# Shaping a minibinder against a Roseateles immunity protein

The target is immunity protein 50 of a polymorphic toxin system from Roseateles, and the binder is a helical minibinder of 70 residues.

Target sequence, possibly one domain of the protein: MPVIHFGTSSEYVKISLPPSFSTEAWLQVDVEIAVCGFQGRIEPWVEPTDFEAFTKQLRALYDSLQGEATLCPREGQFTIKLVCTPGGHIEVTGEAWSKATYENKLEYVLQLDQSFLAAPLRDLEGLRAAAGNSVG

Starting binder: SIELLRRYKKGLTPEEEKEVKKELTEIRMRIAAGEATEEDFEYLEVVKEVDPELYEKYRRMYEAIKAKNQ

Predicted complex (target, then binder):
Amino acid sequence: MPVIHFGTSSEYVKISLPPSFSTEAWLQVDVEIAVCGFQGRIEPWVEPTDFEAFTKQLRALYDSLQGEATLCPREGQFTIKLVCTPGGHIEVTGEAWSKATYENKLEYVLQLDQSFLAAPLRDLEGLRAAAGNSVG
Amino acid sequence: SIELLRRYKKGLTPEEEKEVKKELTEIRMRIAAGEATEEDFEYLEVVKEVDPELYEKYRRMYEAIKAKNQ
């Protein structure tokens, strides 16, 4: 089960994808958020194409240390945005709603730097390789 | 509403967009539960006109759920 982990072991946004991720047009994933003072876990519905666009934006952000990357699935239950800020810092923000039809909302922030992005970016790029592999 | 959906690609206010998103989410929920209604399919026929790629995603989900309930 692929896991995309932004952050430290104690403060993070973690996206866990089912094995069928690359074969489904629409699927439910697991998102766990742990930030100072708050924790939450939701199971939003996403599309693989949301991740394709996000991965391209994140690669560009990682390589240039400027710009932003956004994962914003159409139902809006979960969003994540990474922005490179002055000094080489990466600000991670977003929303998580307790239900797909919106009820309770967590607006979260994490402060990271480029070194925290290498692993999740590699993992995201690995999703495309697994999905598009003709042997697979 | 169907009226808002027909304007989907012509520009909606943020509030109108939120309403369409919620309506679409409710349809996805009913399809996943095997509870799609005749009104849902009427709505989806309009989706087919304005966003055929989105329509195809709903159609595939519906067929997968129907096959699973066989």
């Amino acid at each position: 089960m692929p896991v995309i982990h932004f952050g430290t072991s104690s403060e993070y946004v973690k996206i866990s994808l089912p094995p069928s991720f690359s074969t489904e047009a629409w699927l439910q994933v697991d998102v766990e958020i742990a930030v100072c003072g708050f924790q939450g876990r939701i199971e939003p519905w996403v599309e693989p194409t949301d991740f394709e666009a996000f991965t391209k934006q994140l690669r560009a952000l990682y390589d240039s240390l400027q710009g932003e990357a956004t994962l914003c699935p159409r139902e809006g239950q979960f969003t994540i945005k990474l922005v490179c800020t002055p000094g080489g810092h990466i600000e991670v923000t977003g929303e998580a709603w307790s239900k797909a039809t919106y009820e309770n909302k967590l607006e979260y922030v994490l402060q990271l730097d480029q070194s925290f992005l290498a692993a999740p970016l590699r993992d995201l790029e690995g999703l495309r390789a697994a999905a598009g592999n003709s042997v697979g | 509403s169907i009226e808002l959906l027909r304007r989907y690609k012509k520009g909606l206010t943020p509030e109108e967009e939120k309403e369409v998103k919620k309506e679409l989410t409710e349809i996805r929920m009913r399809i996943a539960a095997g509870e799609a209604t005749e009104e849902d399919f009427e709505y989806l026929e309009v989706v087919k006109e304005v966003d055929p790629e989105l329509y195809e995603k709903y159609r595939r989900m519906y067929e997968a759920i129907k096959a699973k309930n066989q």

The site lies in the target's loops. It combines aromatic Trp26, Trp45 and Tyr102, acidic Glu24, Glu47 and Glu75, basic Arg74, and small Ala25, Ala100 and Thr101.

All structures and outcomes here are computed, with no experimental confirmation. Each variant is built on and compared with the working design, meaning the best so far.

## Variant 1

Against the starting binder, Lys18Trp, Thr25His, Met29Leu and Leu54Asp together are predicted to bind far worse. Originally, binder Lys18 rests on target Tyr102, Thr25 on target Glu75 and Ala100, and Leu54 on target Arg74, while Met29 grazes target Thr101. The variant cannot be placed reliably, and no single edit can be blamed.

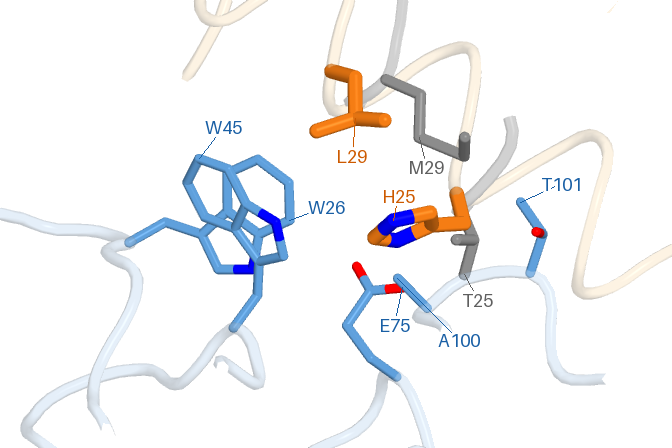
Thr25His and Met29Leu near target Glu75, Ala100 and Thr101, with old side chains gray, new ones orange and target residues blue. The close-ups each come from a single predicted structure, whose polar contacts are dashed; the discussion ignores those that don't recur across predictions.

## Variant 2

Swapped into the working design, Met61Phe leaves predicted binding about the same. The methionine lies against target Trp45, and the ring reaches target Trp26 as well. The added contact brings no evident benefit, so methionine stays.

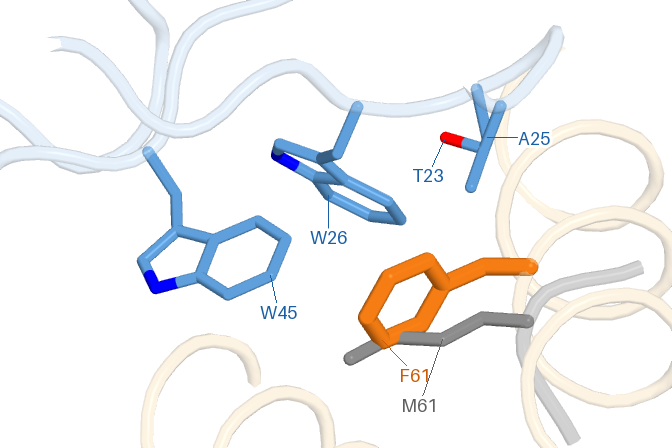
Met61Phe beside target Trp26 and Trp45.

## Variant 3

With Thr25Ile, binding is expected to improve. Isoleucine keeps threonine's contacts with target Glu75 and Ala100 and extends to Thr101 and Tyr102. Both side chains branch near the backbone, but the larger, nonpolar one probably fills this patch better. The edit is carried forward.

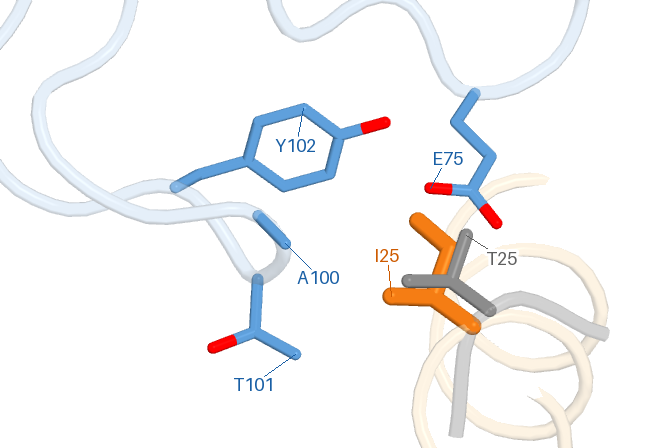
Thr25Ile among target Glu75, Ala100, Thr101 and Tyr102.

## Variant 4

Introduce Lys21Asn, Lys22Ala, Ile25Thr and Arg28Lys, and predicted binding declines. Binder position 21 loses its hydrogen bond to the backbone of target Arg74, and position 25 retains only target Ala100. Binder Ala22 still touches target Thr101, and Lys28 preserves the salt bridge to target Glu75. Giving up isoleucine plausibly contributes, though the edits are not separated here.

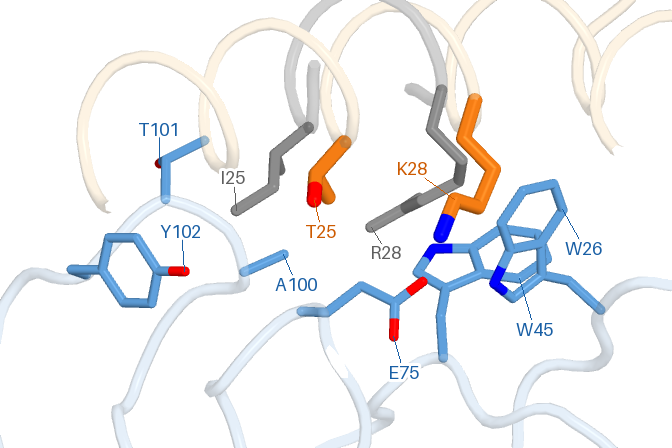
Arg28Lys and Ile25Thr with target Trp26, Trp45, Glu75 and Ala100.

## Variant 5

Lys57Ser versus the working design: the predicted advantage goes to the variant. Lysine forms a salt bridge with target Glu47 but sits near the positive target Arg74. Serine instead hydrogen-bonds to target Trp26 and Glu47. These bonds and relief from repulsion may outweigh the lost bridge. Serine joins the working design.

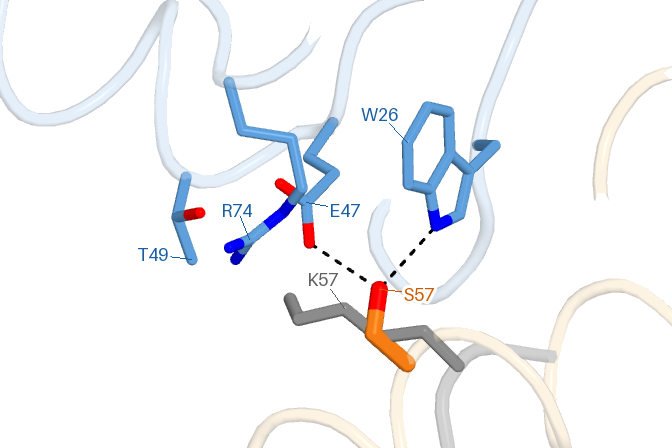
Lys57Ser near target Trp26, Glu47 and Arg74.

## Variant 6

On this updated design, Met61Phe is computed to bind worse. Either side chain contacts target Trp26 and Trp45, but with the ring present, binder Ser57 loses its hydrogen bond to that Trp26. This may explain why a previously neutral edit now carries a cost.

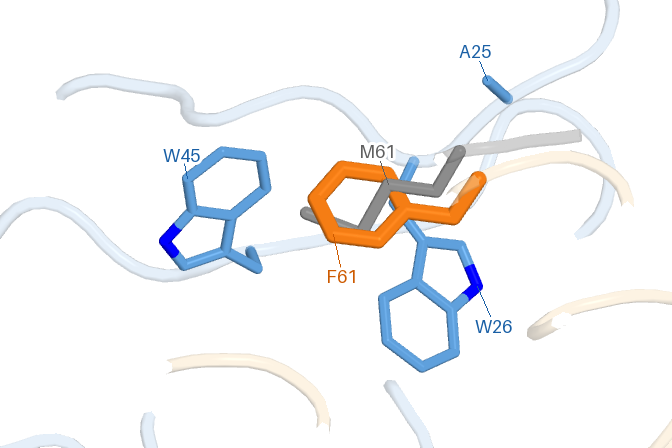
Met61Phe with target Ala25, Trp26 and Trp45.

## Variant 7

Placed in the working design, Met61Thr severely impairs predicted binding. No dependable pose emerges, so the new contacts are unknown. A short, polar threonine probably cannot replace flexible methionine against target Trp26 and Trp45.

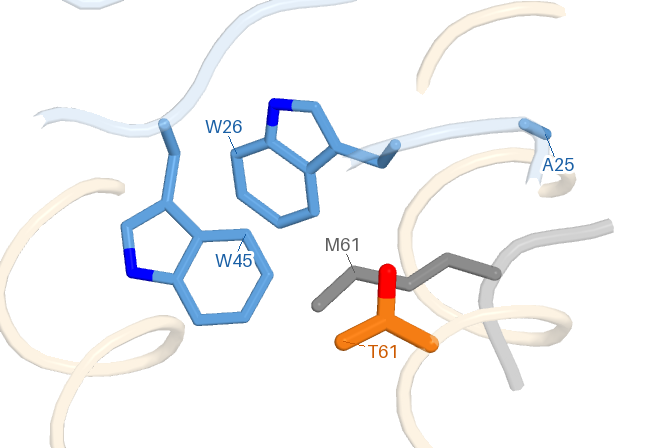
Met61Thr shown with target Ala25, Trp26 and Trp45.

## Variant 8

If Lys21Tyr is made, binding is expected to stay much the same. Lysine hydrogen-bonds to target Tyr102 and the Arg74 backbone, whereas tyrosine simply leans on target Arg74 and Glu75. Those bonds appear replaceable, but with no gain, lysine remains.

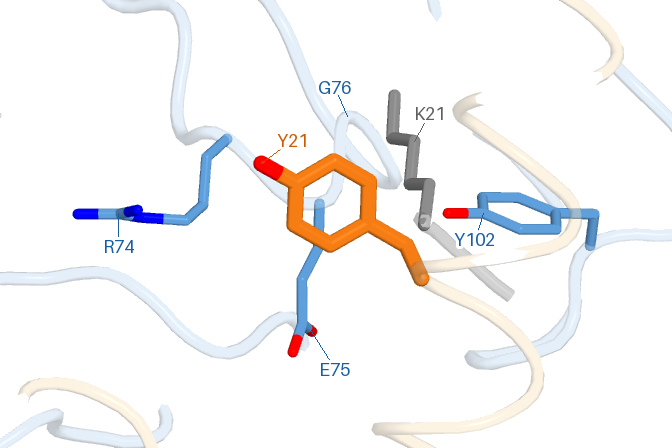
Lys21Tyr near target Arg74, Glu75 and Tyr102.

## Variant 9

Make Arg28Tyr and the result is weaker modelled binding. Arginine lies against target Trp26 and Trp45 and forms a salt bridge with target Glu75. Tyrosine finds no lasting contact, and the binder shifts. A long, positive side chain seems well suited to aromatic rings beside an acid.

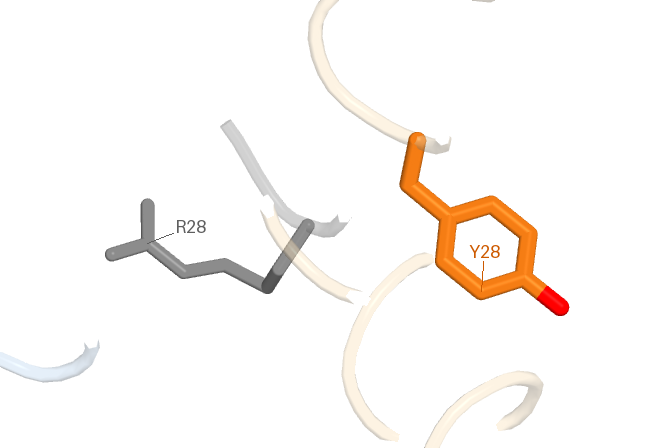
Arg28Tyr, with the old binder laid onto the new pose and no target residue close enough to draw.

## Variant 10

Between Ile25Ala and the working design, the prediction favors the working design. Alanine keeps target Ala100 but loses Glu75 and Tyr102, suggesting that a nonpolar side chain here also needs enough bulk to span the patch.

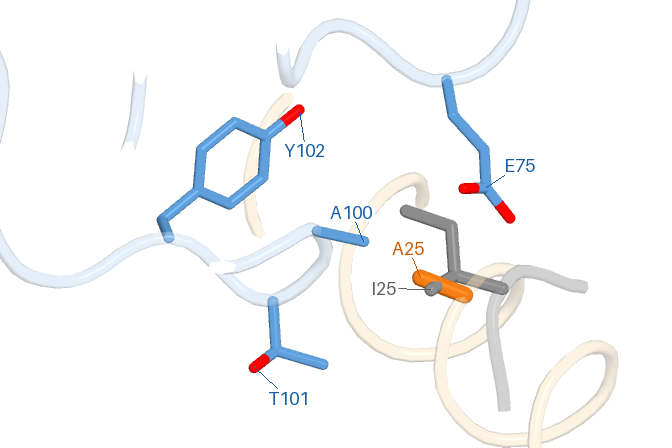
Ile25Ala among target Glu75, Ala100, Thr101 and Tyr102.

## Variant 11

Leu54Phe comes out far worse in predicted binding. The ring keeps leucine's contact with target Arg74 and adds target Trp26. That tryptophan, however, loses its hydrogen bond with binder Ser57 and its contact with binder Tyr58. The extra bulk may displace more useful interactions.

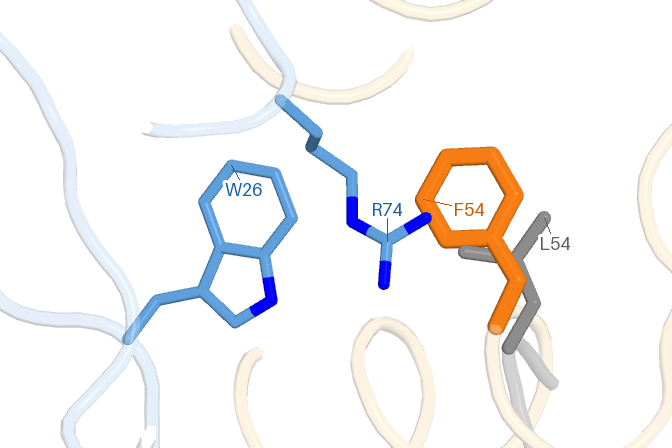
Leu54Phe beside target Trp26 and Arg74.

## Variant 12

Swapped in together, Ile25Val, Ala32Lys, Ser57Asp and Arg60Gln sharply reduce predicted binding. The binder docks differently: its Val25 moves to target Trp26 and Trp45, its Lys32 pairs with target Glu75, and its Asp57 pairs with target Lys99. Binder position 60 lets go of target Glu24. The altered charges may drive this rearrangement, and new salt bridges evidently do not guarantee a gain.

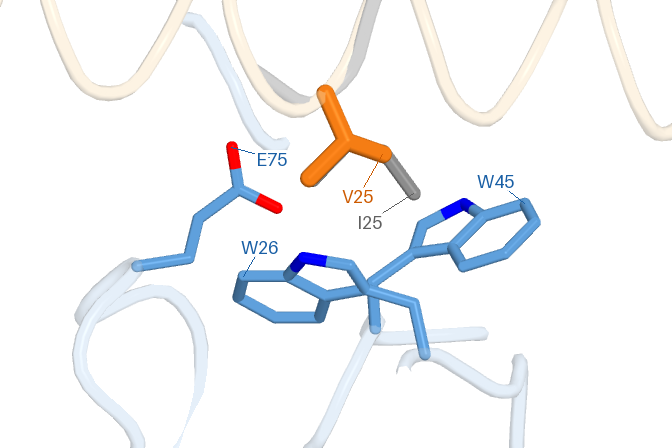
Ile25Val near target Trp26, Trp45 and Glu75, with the old binder laid onto the new pose.

## Variant 13

With Lys21Gln, expected binding is essentially untouched. Glutamine keeps the hydrogen bond to the backbone of target Arg74 while giving up target Glu75 and Tyr102. Positive charge seems optional here, and the working design stands.

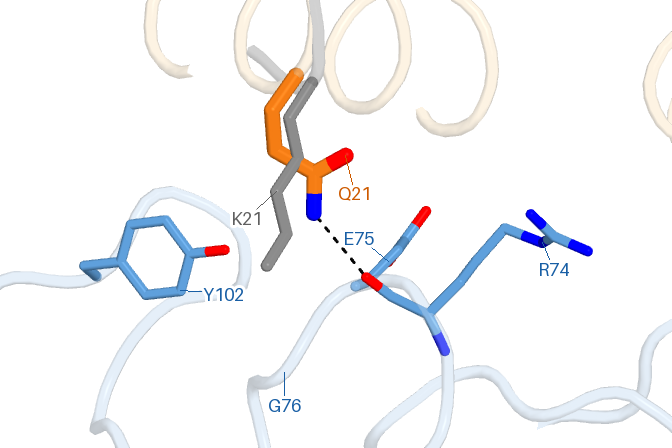
Lys21Gln near target Arg74, Glu75 and Tyr102.

## Variant 14

Introduce Ser57Met and computed binding falls. Methionine touches target Trp26, Glu47 and Arg74 but lacks serine's hydrogen bonds. This charged corner appears to prefer a small polar group to broader nonpolar contact.

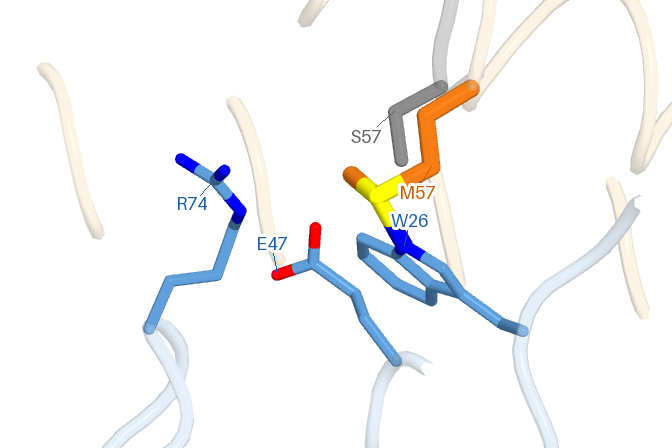
Ser57Met with target Trp26, Glu47 and Arg74.

## Variant 15

Ile25Gln versus the working design: a large predicted advantage to the working design. Glutamine still touches target Glu75 and hydrogen-bonds to the Ala100 backbone, but leaves target Tyr102. The bond probably fails to repay the lost packing and the cost of stripping water from an amide.

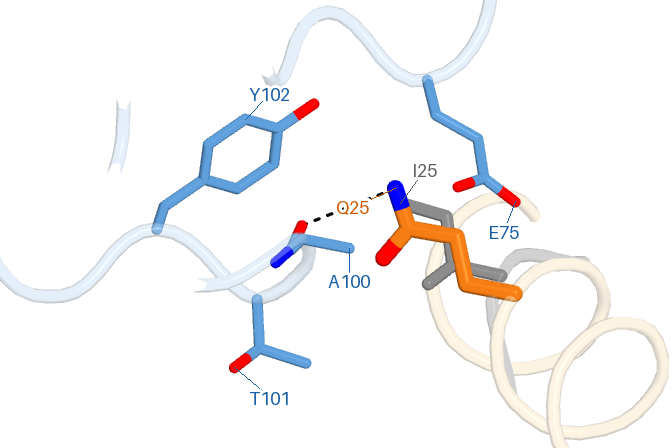
Ile25Gln among target Glu75, Ala100, Thr101 and Tyr102.

## Variant 16

Together, Lys21Arg, Lys22Leu, Ala32Val and Leu54Asp are predicted to bind better. Binder Arg21 keeps target Glu75 and Tyr102 but drops the bond to the Arg74 backbone. Binder Leu22 settles on target Thr101 and Tyr102, where lysine has no consistent contact. Binder Val32, like alanine, meets target Trp45, and binder Asp54 turns packing against target Arg74 into a salt bridge. All four edits are carried forward, with none individually credited.

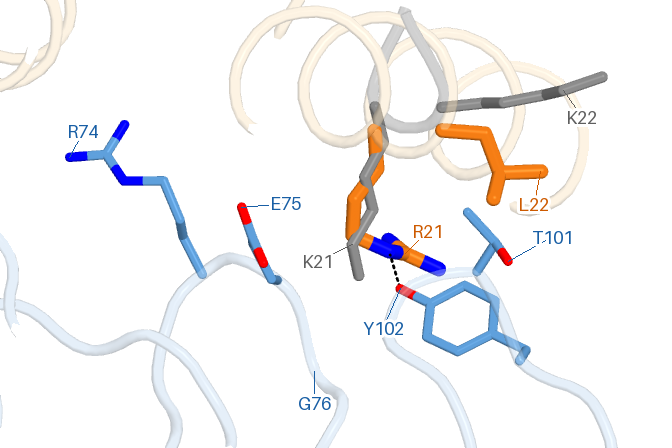
Lys21Arg and Lys22Leu near target Arg74, Glu75, Thr101 and Tyr102.

## Variant 17

Applied to the new working design, the reversal Asp54Leu leaves predicted binding about level. Packing replaces the salt bridge to target Arg74, and binder Tyr58 loses touch with that arginine. The preceding gain therefore probably comes from among the other three edits. Aspartate stays.

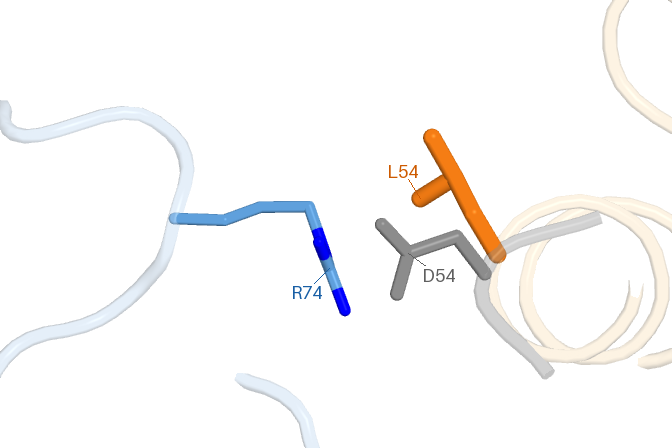
Asp54Leu beside target Arg74.

## What this target wants

The best design is variant 16, which carries Lys21Arg, Lys22Leu, Thr25Ile, Ala32Val, Leu54Asp and Lys57Ser. Its interface is modelled with confidence, and it is predicted to bind far better than the start.

Final binder: SIELLRRYKKGLTPEEEKEVRLELIEIRMRIVAGEATEEDFEYLEVVKEVDPEDYESYRRMYEAIKAKNQ

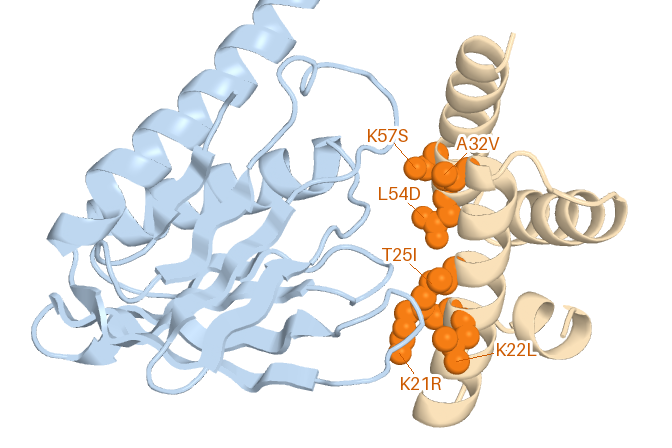
The final complex, with the target pale blue, the binder pale orange and side chains that differ from the start as orange spheres.

On the binder's second helix, the predictions favor isoleucine at 25 against target Glu75 and Ala100, and arginine at 28 against target Trp26, Trp45 and Glu75. Nonpolar leucine at 22 and valine at 32 are supported only as part of a group, while position 21 tolerates varied side chains.

On the fourth helix, they favor a small hydrogen-bonding serine at 57, facing target Trp26 and Glu47, and flexible methionine at 61. Position 54 accepts leucine or aspartate beside target Arg74.

They argue against small or polar residues at binder position 25, tyrosine at 28, long side chains at 57 and threonine at 61. They also disfavor phenylalanine at 54 or 61, where it appears to disturb serine's bond to target Trp26.